# Side-chain swaps in a nanobody against a peptidoglycan-binding protein

The target was a peptidoglycan-binding domain-containing protein from Streptomycetaceae.

Target sequence: MPRTLARRTALVTAATALAATVMGGTANASTSASYIGDGYRNNTHGVWCVQEIINNWYEGWGPGSPRIDEDGIWGPQTKRALQQFQEAFSVKPDGVVGPQTGYALLTNDAYDPYQGRNGYCYSYIPTPAGY

Starting nanobody, numbered sequentially along the chain: QVQLVETGGGLVQPGGSLRLSCTASGFTFSSYGMHWVRQAPGKGLEWLSSISPFRSYTSYADSVKGRFTISRDNAKNTLYLQMNSLQPDDTAVYFCARLKGRRRFGGNSYWGQGTQVTVSS

The two are predicted to dock like this:
Amino acid sequence: MPRTLARRTALVTAATALAATVMGGTANASTSASYIGDGYRNNTHGVWCVQEIINNWYEGWGPGSPRIDEDGIWGPQTKRALQQFQEAFSVKPDGVVGPQTGYALLTNDAYDPYQGRNGYCYSYIPTPAGY
Amino acid sequence: QVQLVETGGGLVQPGGSLRLSCTASGFTFSSYGMHWVRQAPGKGLEWLSSISPFRSYTSYADSVKGRFTISRDNAKNTLYLQMNSLQPDDTAVYFCARLKGRRRFGGNSYWGQGTQVTVSS
């Protein structure tokens, strides 16, 4: 059910347009987000999210920690970094962002503004149902 | 809740050794980098050492390099600091810490209560 009907123009509302936009699509956009990795389409925003979140995690290692490019381009550097992240979070280190890896990416730092249900990356990173 | 508890401090003579431990709970210890920091009497905080989740990366402040060794046992959720060749200047409260992410200000770091190390004759 849409939570807001306020728009610049009058739209079809409530009773007729009851699609679960708050829960079925938009509200749970992470469950409809594409996987990221070799052989996938690799939306630039999703790849950037992987890169930013991993670099955020690397920063917590201390001075001289690794850093990868945040260019939104999937490649071997990003894949290797993702595999390190997967190992550290006890997810299969296959270099693929599916729902389990996506959950770890979006929940490892409450202070990273790109993570969480209210963060930019929520729409681009797949997560399990119920997240 | 994240909790870090340091143990192993005490009184030791110059040239002596101590091993500090830090037991972690409330988070998946093996997923995060960990740090040792100390505060000498009347001074600010001094970062000493860091270790990555897999122990493959360590770093040390110049003041302790060669004398102190950071390590971790992920199965026991425990961080260690082996301190050798201790000198009176090493007298301080020693804290373990989990520092997180690019935004270190604003409370995303977690600290223990600290353990006192005193080096004197």

Every structure and change in binding described here was predicted, and none was measured.

## p.Asn108Lys

The predicted effect of p.Asn108Lys on binding was favorable. This CDR3 position rested against target Tyr111 before and after the swap, so the contact changes lay elsewhere. Binder Gly107 gained a backbone hydrogen bond with that tyrosine, while binder Arg103 took over the salt bridge to target Glu52 from its neighbor Arg102, which also lost a hydrogen bond to target Asn56. The loop may have settled better as a whole. This mutant became the working design.

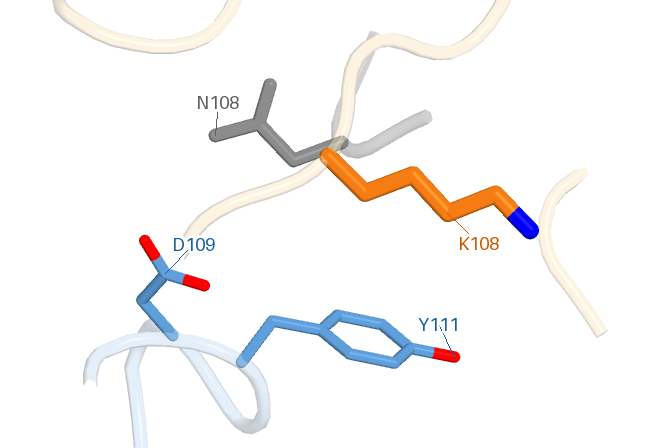
The p.Asn108Lys swap, with the old side chain in gray, the new one in orange, and target Asp109 and Tyr111 in blue. These views use one predicted model apiece and draw its polar contacts as dashes; the text follows the consensus of the predictions, so the two can differ.

## p.Phe54Leu/p.Arg103Tyr

The p.Phe54Leu/p.Arg103Tyr mutant was predicted to bind far more strongly than the working design. In CDR2, leucine kept the phenylalanine's contacts with target Glu87 and Ala88 but let go of Gln84. In CDR3, Arg103 had formed salt bridges with target Glu52, Glu59 and Glu70, though close to the like charge of Arg67. Tyrosine instead hydrogen-bonded to target Glu52 and lay against Asn56, Tyr111, Asp112 and Pro113.

The pose shifted, bringing binder Tyr32 and Arg98 onto target Asp109. Aromatic packing may have been worth more than the salt bridges, but the two swaps share the credit. Both were kept.

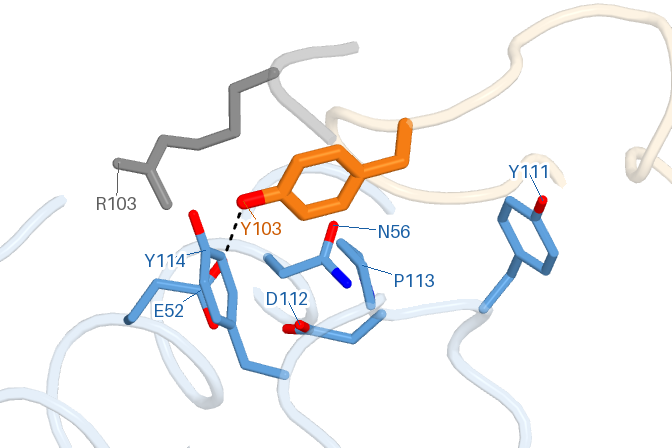
The p.Arg103Tyr swap among target Glu52, Asn56 and Tyr111 to Tyr114, with the old binder laid onto the new pose.

## p.Ser31Asn

For p.Ser31Asn, the computed call was far worse. In CDR1, Ser31 had hydrogen-bonded to the backbone of target Ala88, touched Phe89 and bonded through its own backbone to Trp57. The mutant could not be placed reliably on the target, perhaps because the larger amide did not fit there. Serine stayed.

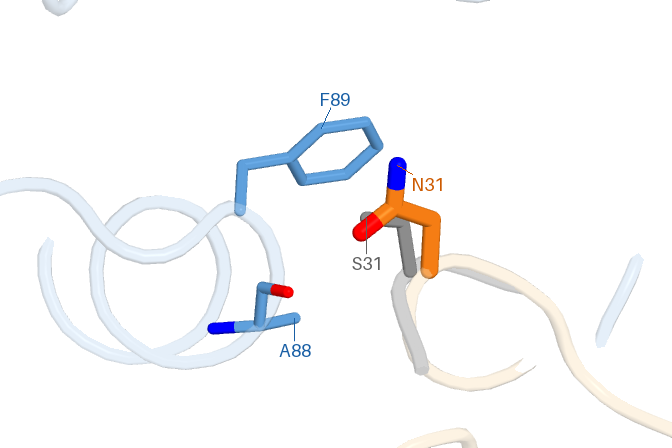
The p.Ser31Asn swap beside target Ala88 and Phe89.

## p.Arg104Asp

With p.Arg104Asp, the binder was predicted to hold the target more tightly. Neither side chain at this CDR3 position made a lasting target contact, so the contacts did not explain the gain. Aspartate was carried forward.

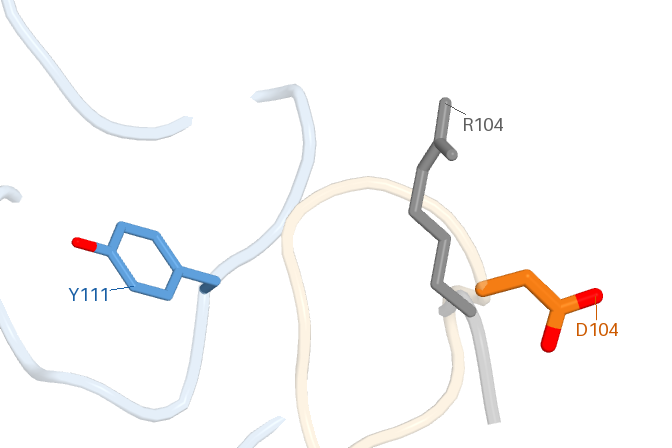
The p.Arg104Asp swap, shown with target Tyr111.

## p.Ser50Val

The modelled effect of p.Ser50Val was strongly detrimental. Ser50 in CDR2 had only grazed target Trp61, Gly62 and Pro63, yet valine left the complex without a dependable pose. A branched, nonpolar side chain may have crowded this stretch of the target. The swap was dropped.

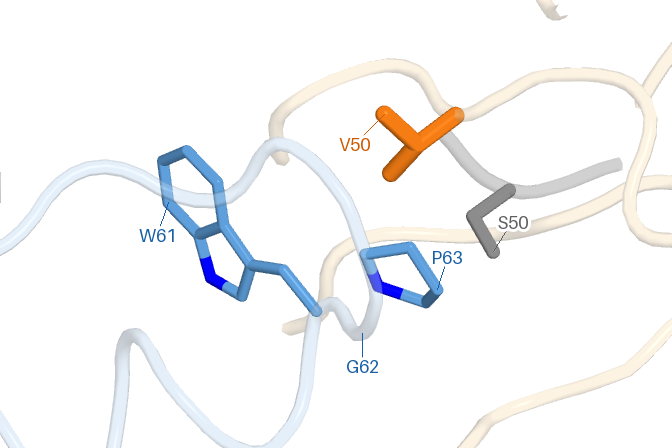
The p.Ser50Val swap near target Trp61, Gly62 and Pro63.

## p.Gly101Leu/p.Tyr103Arg

In the prediction, the p.Gly101Leu/p.Tyr103Arg mutant seemed to bind far less strongly than the working design. In CDR3, leucine leaned on target Glu59 and Gly62, where glycine had made only glancing contacts. Arginine, however, kept none of the tyrosine's interactions, and binder Tyr32 and His35 lost their hold on target Asp109 and Trp61, respectively. Losing either the ring or glycine's backbone freedom could have hurt. Neither swap was kept.

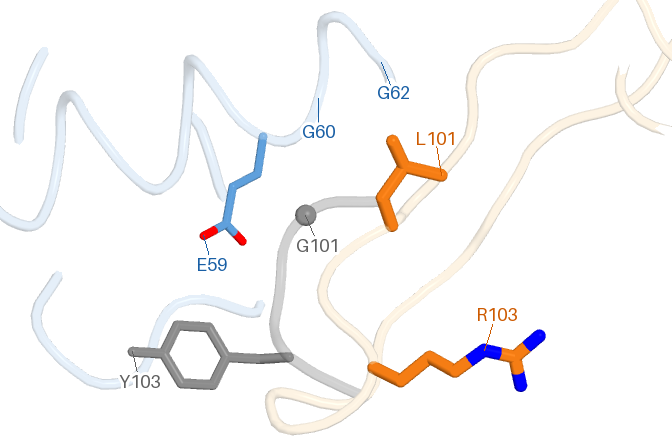
The p.Gly101Leu/p.Tyr103Arg swaps with target Glu59, Gly60 and Gly62, the old binder laid onto the new pose.

## p.Ser56Arg/p.Arg98Asn

The predicted verdict on p.Ser56Arg/p.Arg98Asn was far worse. In CDR2, Arg56 formed a salt bridge with target Glu87, whereas serine had hardly engaged the target. In CDR3, Asn98 gave up arginine's salt bridge and hydrogen bond to target Asp109. The pose moved, binder Tyr32 also left that aspartate, and binder Tyr103 lost its hydrogen bond to target Glu52. One new ion pair apparently could not repay these losses, and the working design stood.

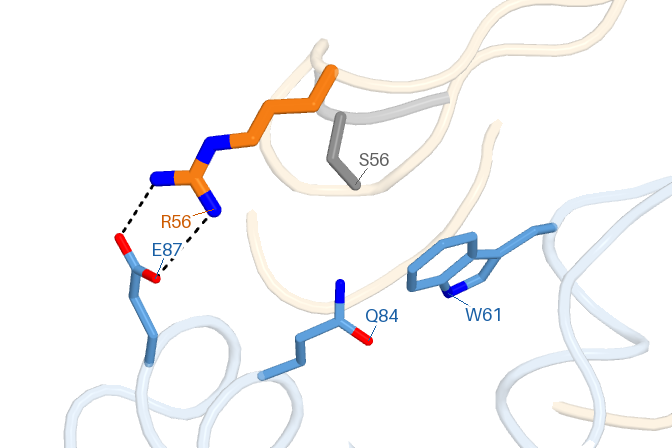
The p.Ser56Arg swap with target Trp61, Gln84 and Glu87.

## p.Tyr103Gln

With p.Tyr103Gln, the binder was expected to bind far less tightly. Tyrosine had hydrogen-bonded to target Glu52 and covered Asn56, Asp112 and Pro113. Glutamine reached only target Asp109, against which binder Tyr32 no longer packed. This single swap suggested that a flexible polar side chain could not replace the broad ring and its hydroxyl. Tyrosine remained.

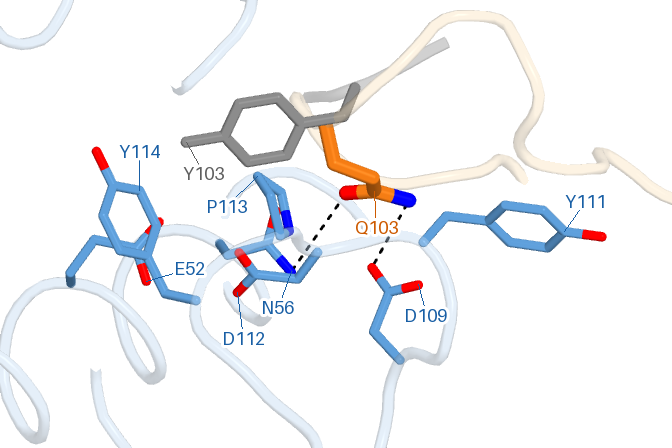
The p.Tyr103Gln swap among target Glu52, Asn56, Asp109 and Tyr111 to Tyr114.

## p.Tyr57Gly

The computed effect of p.Tyr57Gly was severely detrimental. Tyr57 in CDR2 had lain against target Trp61, Gly64 and Ser65 and hydrogen-bonded to the backbone from Pro63 to Ser65. Glycine retained none of this. Binder Tyr32 and Ser59 picked up contacts with target Trp57 and Pro63, respectively, but these seemed too little to replace the tyrosine, which stayed.

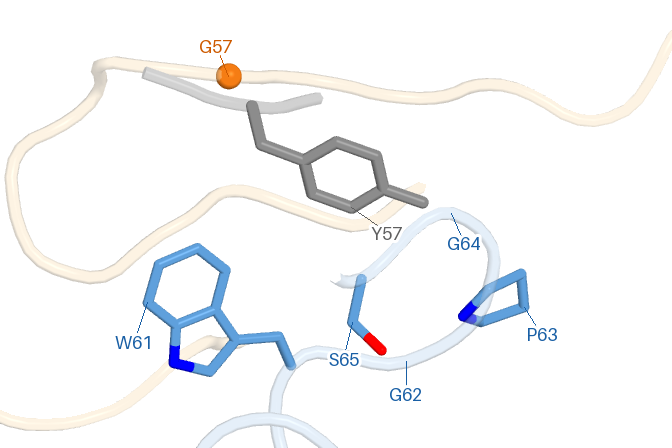
The p.Tyr57Gly swap alongside target Trp61 to Ser65.

## p.Pro53Thr

The p.Pro53Thr mutant was modelled as binding far more weakly than the working design. The CDR2 proline had nestled against target Trp57 and Trp61, and with threonine no trustworthy pose emerged. Proline probably supplied both a nonpolar face for the indole rings and a restraint on the loop's shape. It was retained.

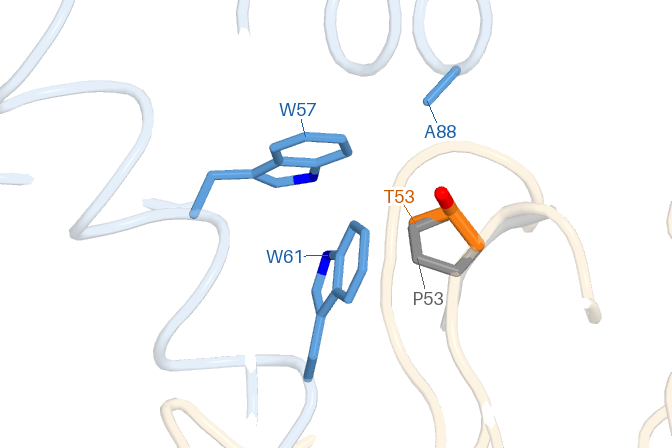
The p.Pro53Thr swap, laid onto the earlier pose, with target Trp57, Trp61 and Ala88.

## p.Ser31Asn/p.Pro53Val

For p.Ser31Asn/p.Pro53Val, the prediction came out far worse. Both original residues had contacted target Trp57, serine through its backbone and proline by packing. The mutant's placement was too uncertain to read new contacts. Since p.Ser31Asn had been very damaging alone, valine's share could not be judged. Both swaps were discarded.

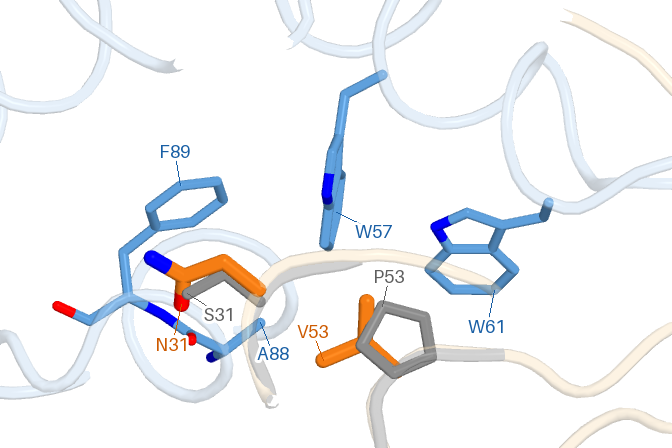
The p.Ser31Asn/p.Pro53Val swaps, laid onto the earlier pose, with target Trp57, Trp61, Ala88 and Phe89.

## p.Ser52Glu

With p.Ser52Glu, the modelled binder appeared to grip far less tightly. Glutamate still touched target Trp61, as the CDR2 serine had, but binder Tyr57 lost its contacts with target Trp61 and Ser65. The longer, charged side chain may have displaced that tyrosine. Serine was kept.

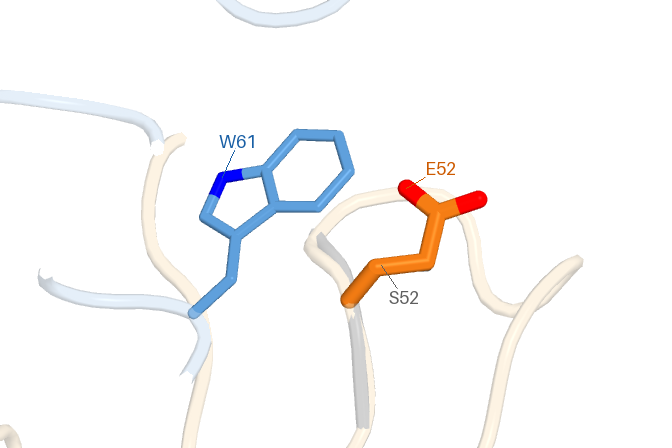
The p.Ser52Glu swap beside target Trp61, with the old binder laid onto the new pose.

## p.Ser30Arg/p.Gly106Asn

The predicted effect of p.Ser30Arg/p.Gly106Asn was favorable. In CDR1, Ser30 had merely brushed target Ala88, whereas the longer arginine hydrogen-bonded to target Ser90 and the backbones of Glu87 and Ala88. In CDR3, Asn106 settled against target Tyr111, which glycine had scarcely reached. Binder Tyr32 and Tyr103 also gained packing on target Trp57 and Tyr111, respectively. Either swap could have driven the gain, and both entered the working design.

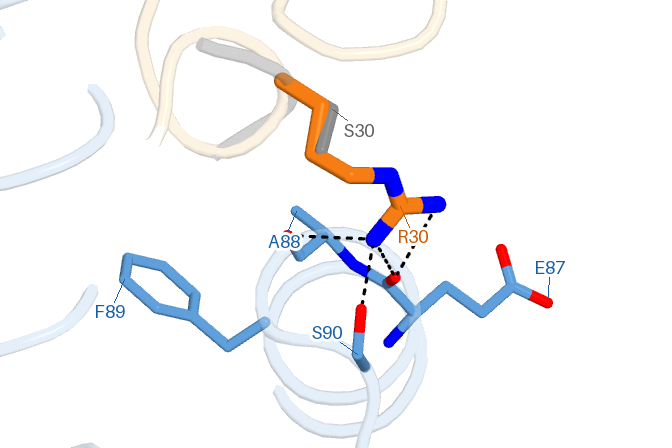
The p.Ser30Arg swap near target Glu87, Ala88, Phe89 and Ser90.

## p.Pro53Val/p.Asn106Tyr

As computed, the p.Pro53Val/p.Asn106Tyr mutant seemed to bind far less strongly than the working design. Proline had contacted target Trp57 and Trp61, and asparagine Tyr111, but the mutant yielded no convincing arrangement. The earlier threonine result made the loss of proline the likelier cause, although neither swap was tested alone. Neither was adopted.

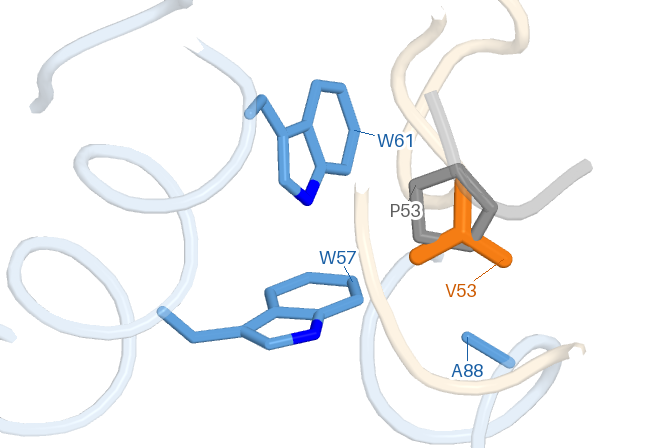
The p.Pro53Val swap, laid onto the earlier pose, with target Trp57, Trp61 and Ala88.

## p.Phe27His

For p.Phe27His, the computed call was no real difference. Phe27 in CDR1 had only skimmed target Asp109, and histidine made no persistent contact, so there was probably little to gain or lose. The working design kept phenylalanine.

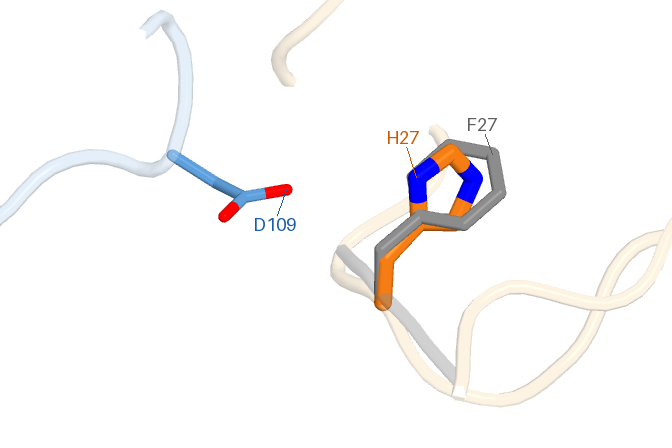
The p.Phe27His swap, shown with target Asp109.

## p.Arg98Gly

With p.Arg98Gly, the binder was predicted to bind less tightly. The salt bridge and hydrogen bond to target Asp109 vanished, and the pose shifted. Binder Ser31 lost its bond to target Ala88, and binder Tyr32 came off target Trp57 and Phe89. New contacts from binder Leu99, Lys100 and Arg102 to target Gly60, Asp109 and Glu59, respectively, may have softened the loss. Arginine stayed.

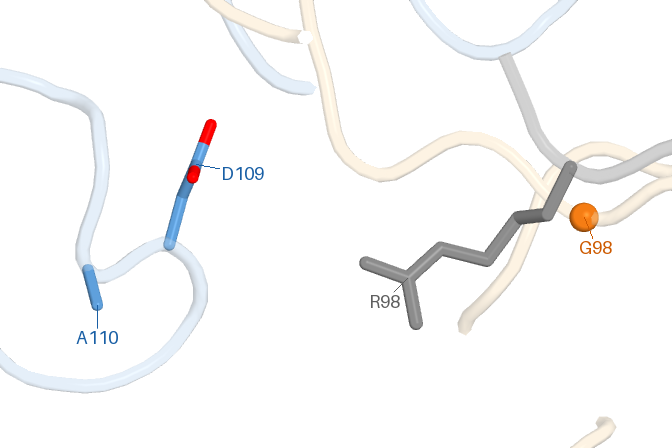
The p.Arg98Gly swap with target Asp109 and Ala110.

## p.Ser30Arg/p.Phe54Leu/p.Arg103Tyr/p.Arg104Asp/p.Gly106Asn/p.Asn108Lys

The best design carried these six swaps. It was predicted to bind far better than the starting nanobody, with a confidently modelled interface.

Final sequence: QVQLVETGGGLVQPGGSLRLSCTASGFTFRSYGMHWVRQAPGKGLEWLSSISPLRSYTSYADSVKGRFTISRDNAKNTLYLQMNSLQPDDTAVYFCARLKGRYDFNGKSYWGQGTQVTVSS

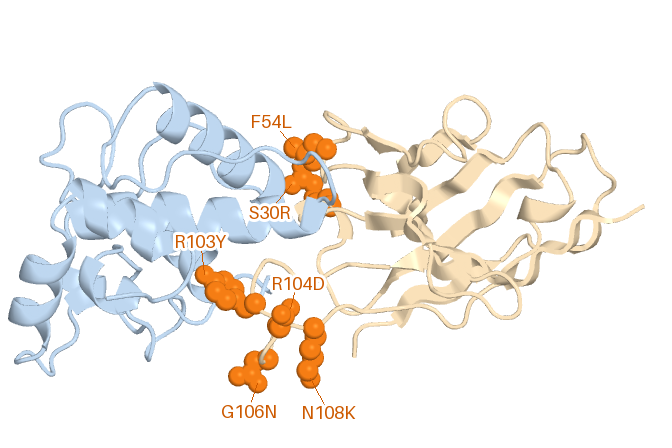
The whole final complex, with the target in pale blue, the binder in pale orange and the side chains that differ from the start as orange spheres.

## What the target wanted from a binder

Around target Trp57, Trp61 and the following loop, the predictions favored a compact CDR2, with small serines at 50 and 52, proline at 53, and tyrosine at 57 to pack and hydrogen-bond along the target backbone. In CDR1 they favored a small Ser31 beside target Ala88, flanked in the best design by the long hydrogen-bond donor Arg30 and the aromatic Tyr32.

In CDR3 they favored Arg98 paired with target Asp109, and Tyr103 spanning target Glu52 and the loop around Pro113. Binder Arg102 supplied salt bridges to target Glu52 and Glu70, though it was never varied. Binder Asp104 and Lys108 helped without gaining partners of their own.

The predictions argued against enlarging the serines at 31, 50 and 52, or replacing binder Pro53, Tyr57, Arg98 or Tyr103. New contacts elsewhere did not make up for disturbing these positions.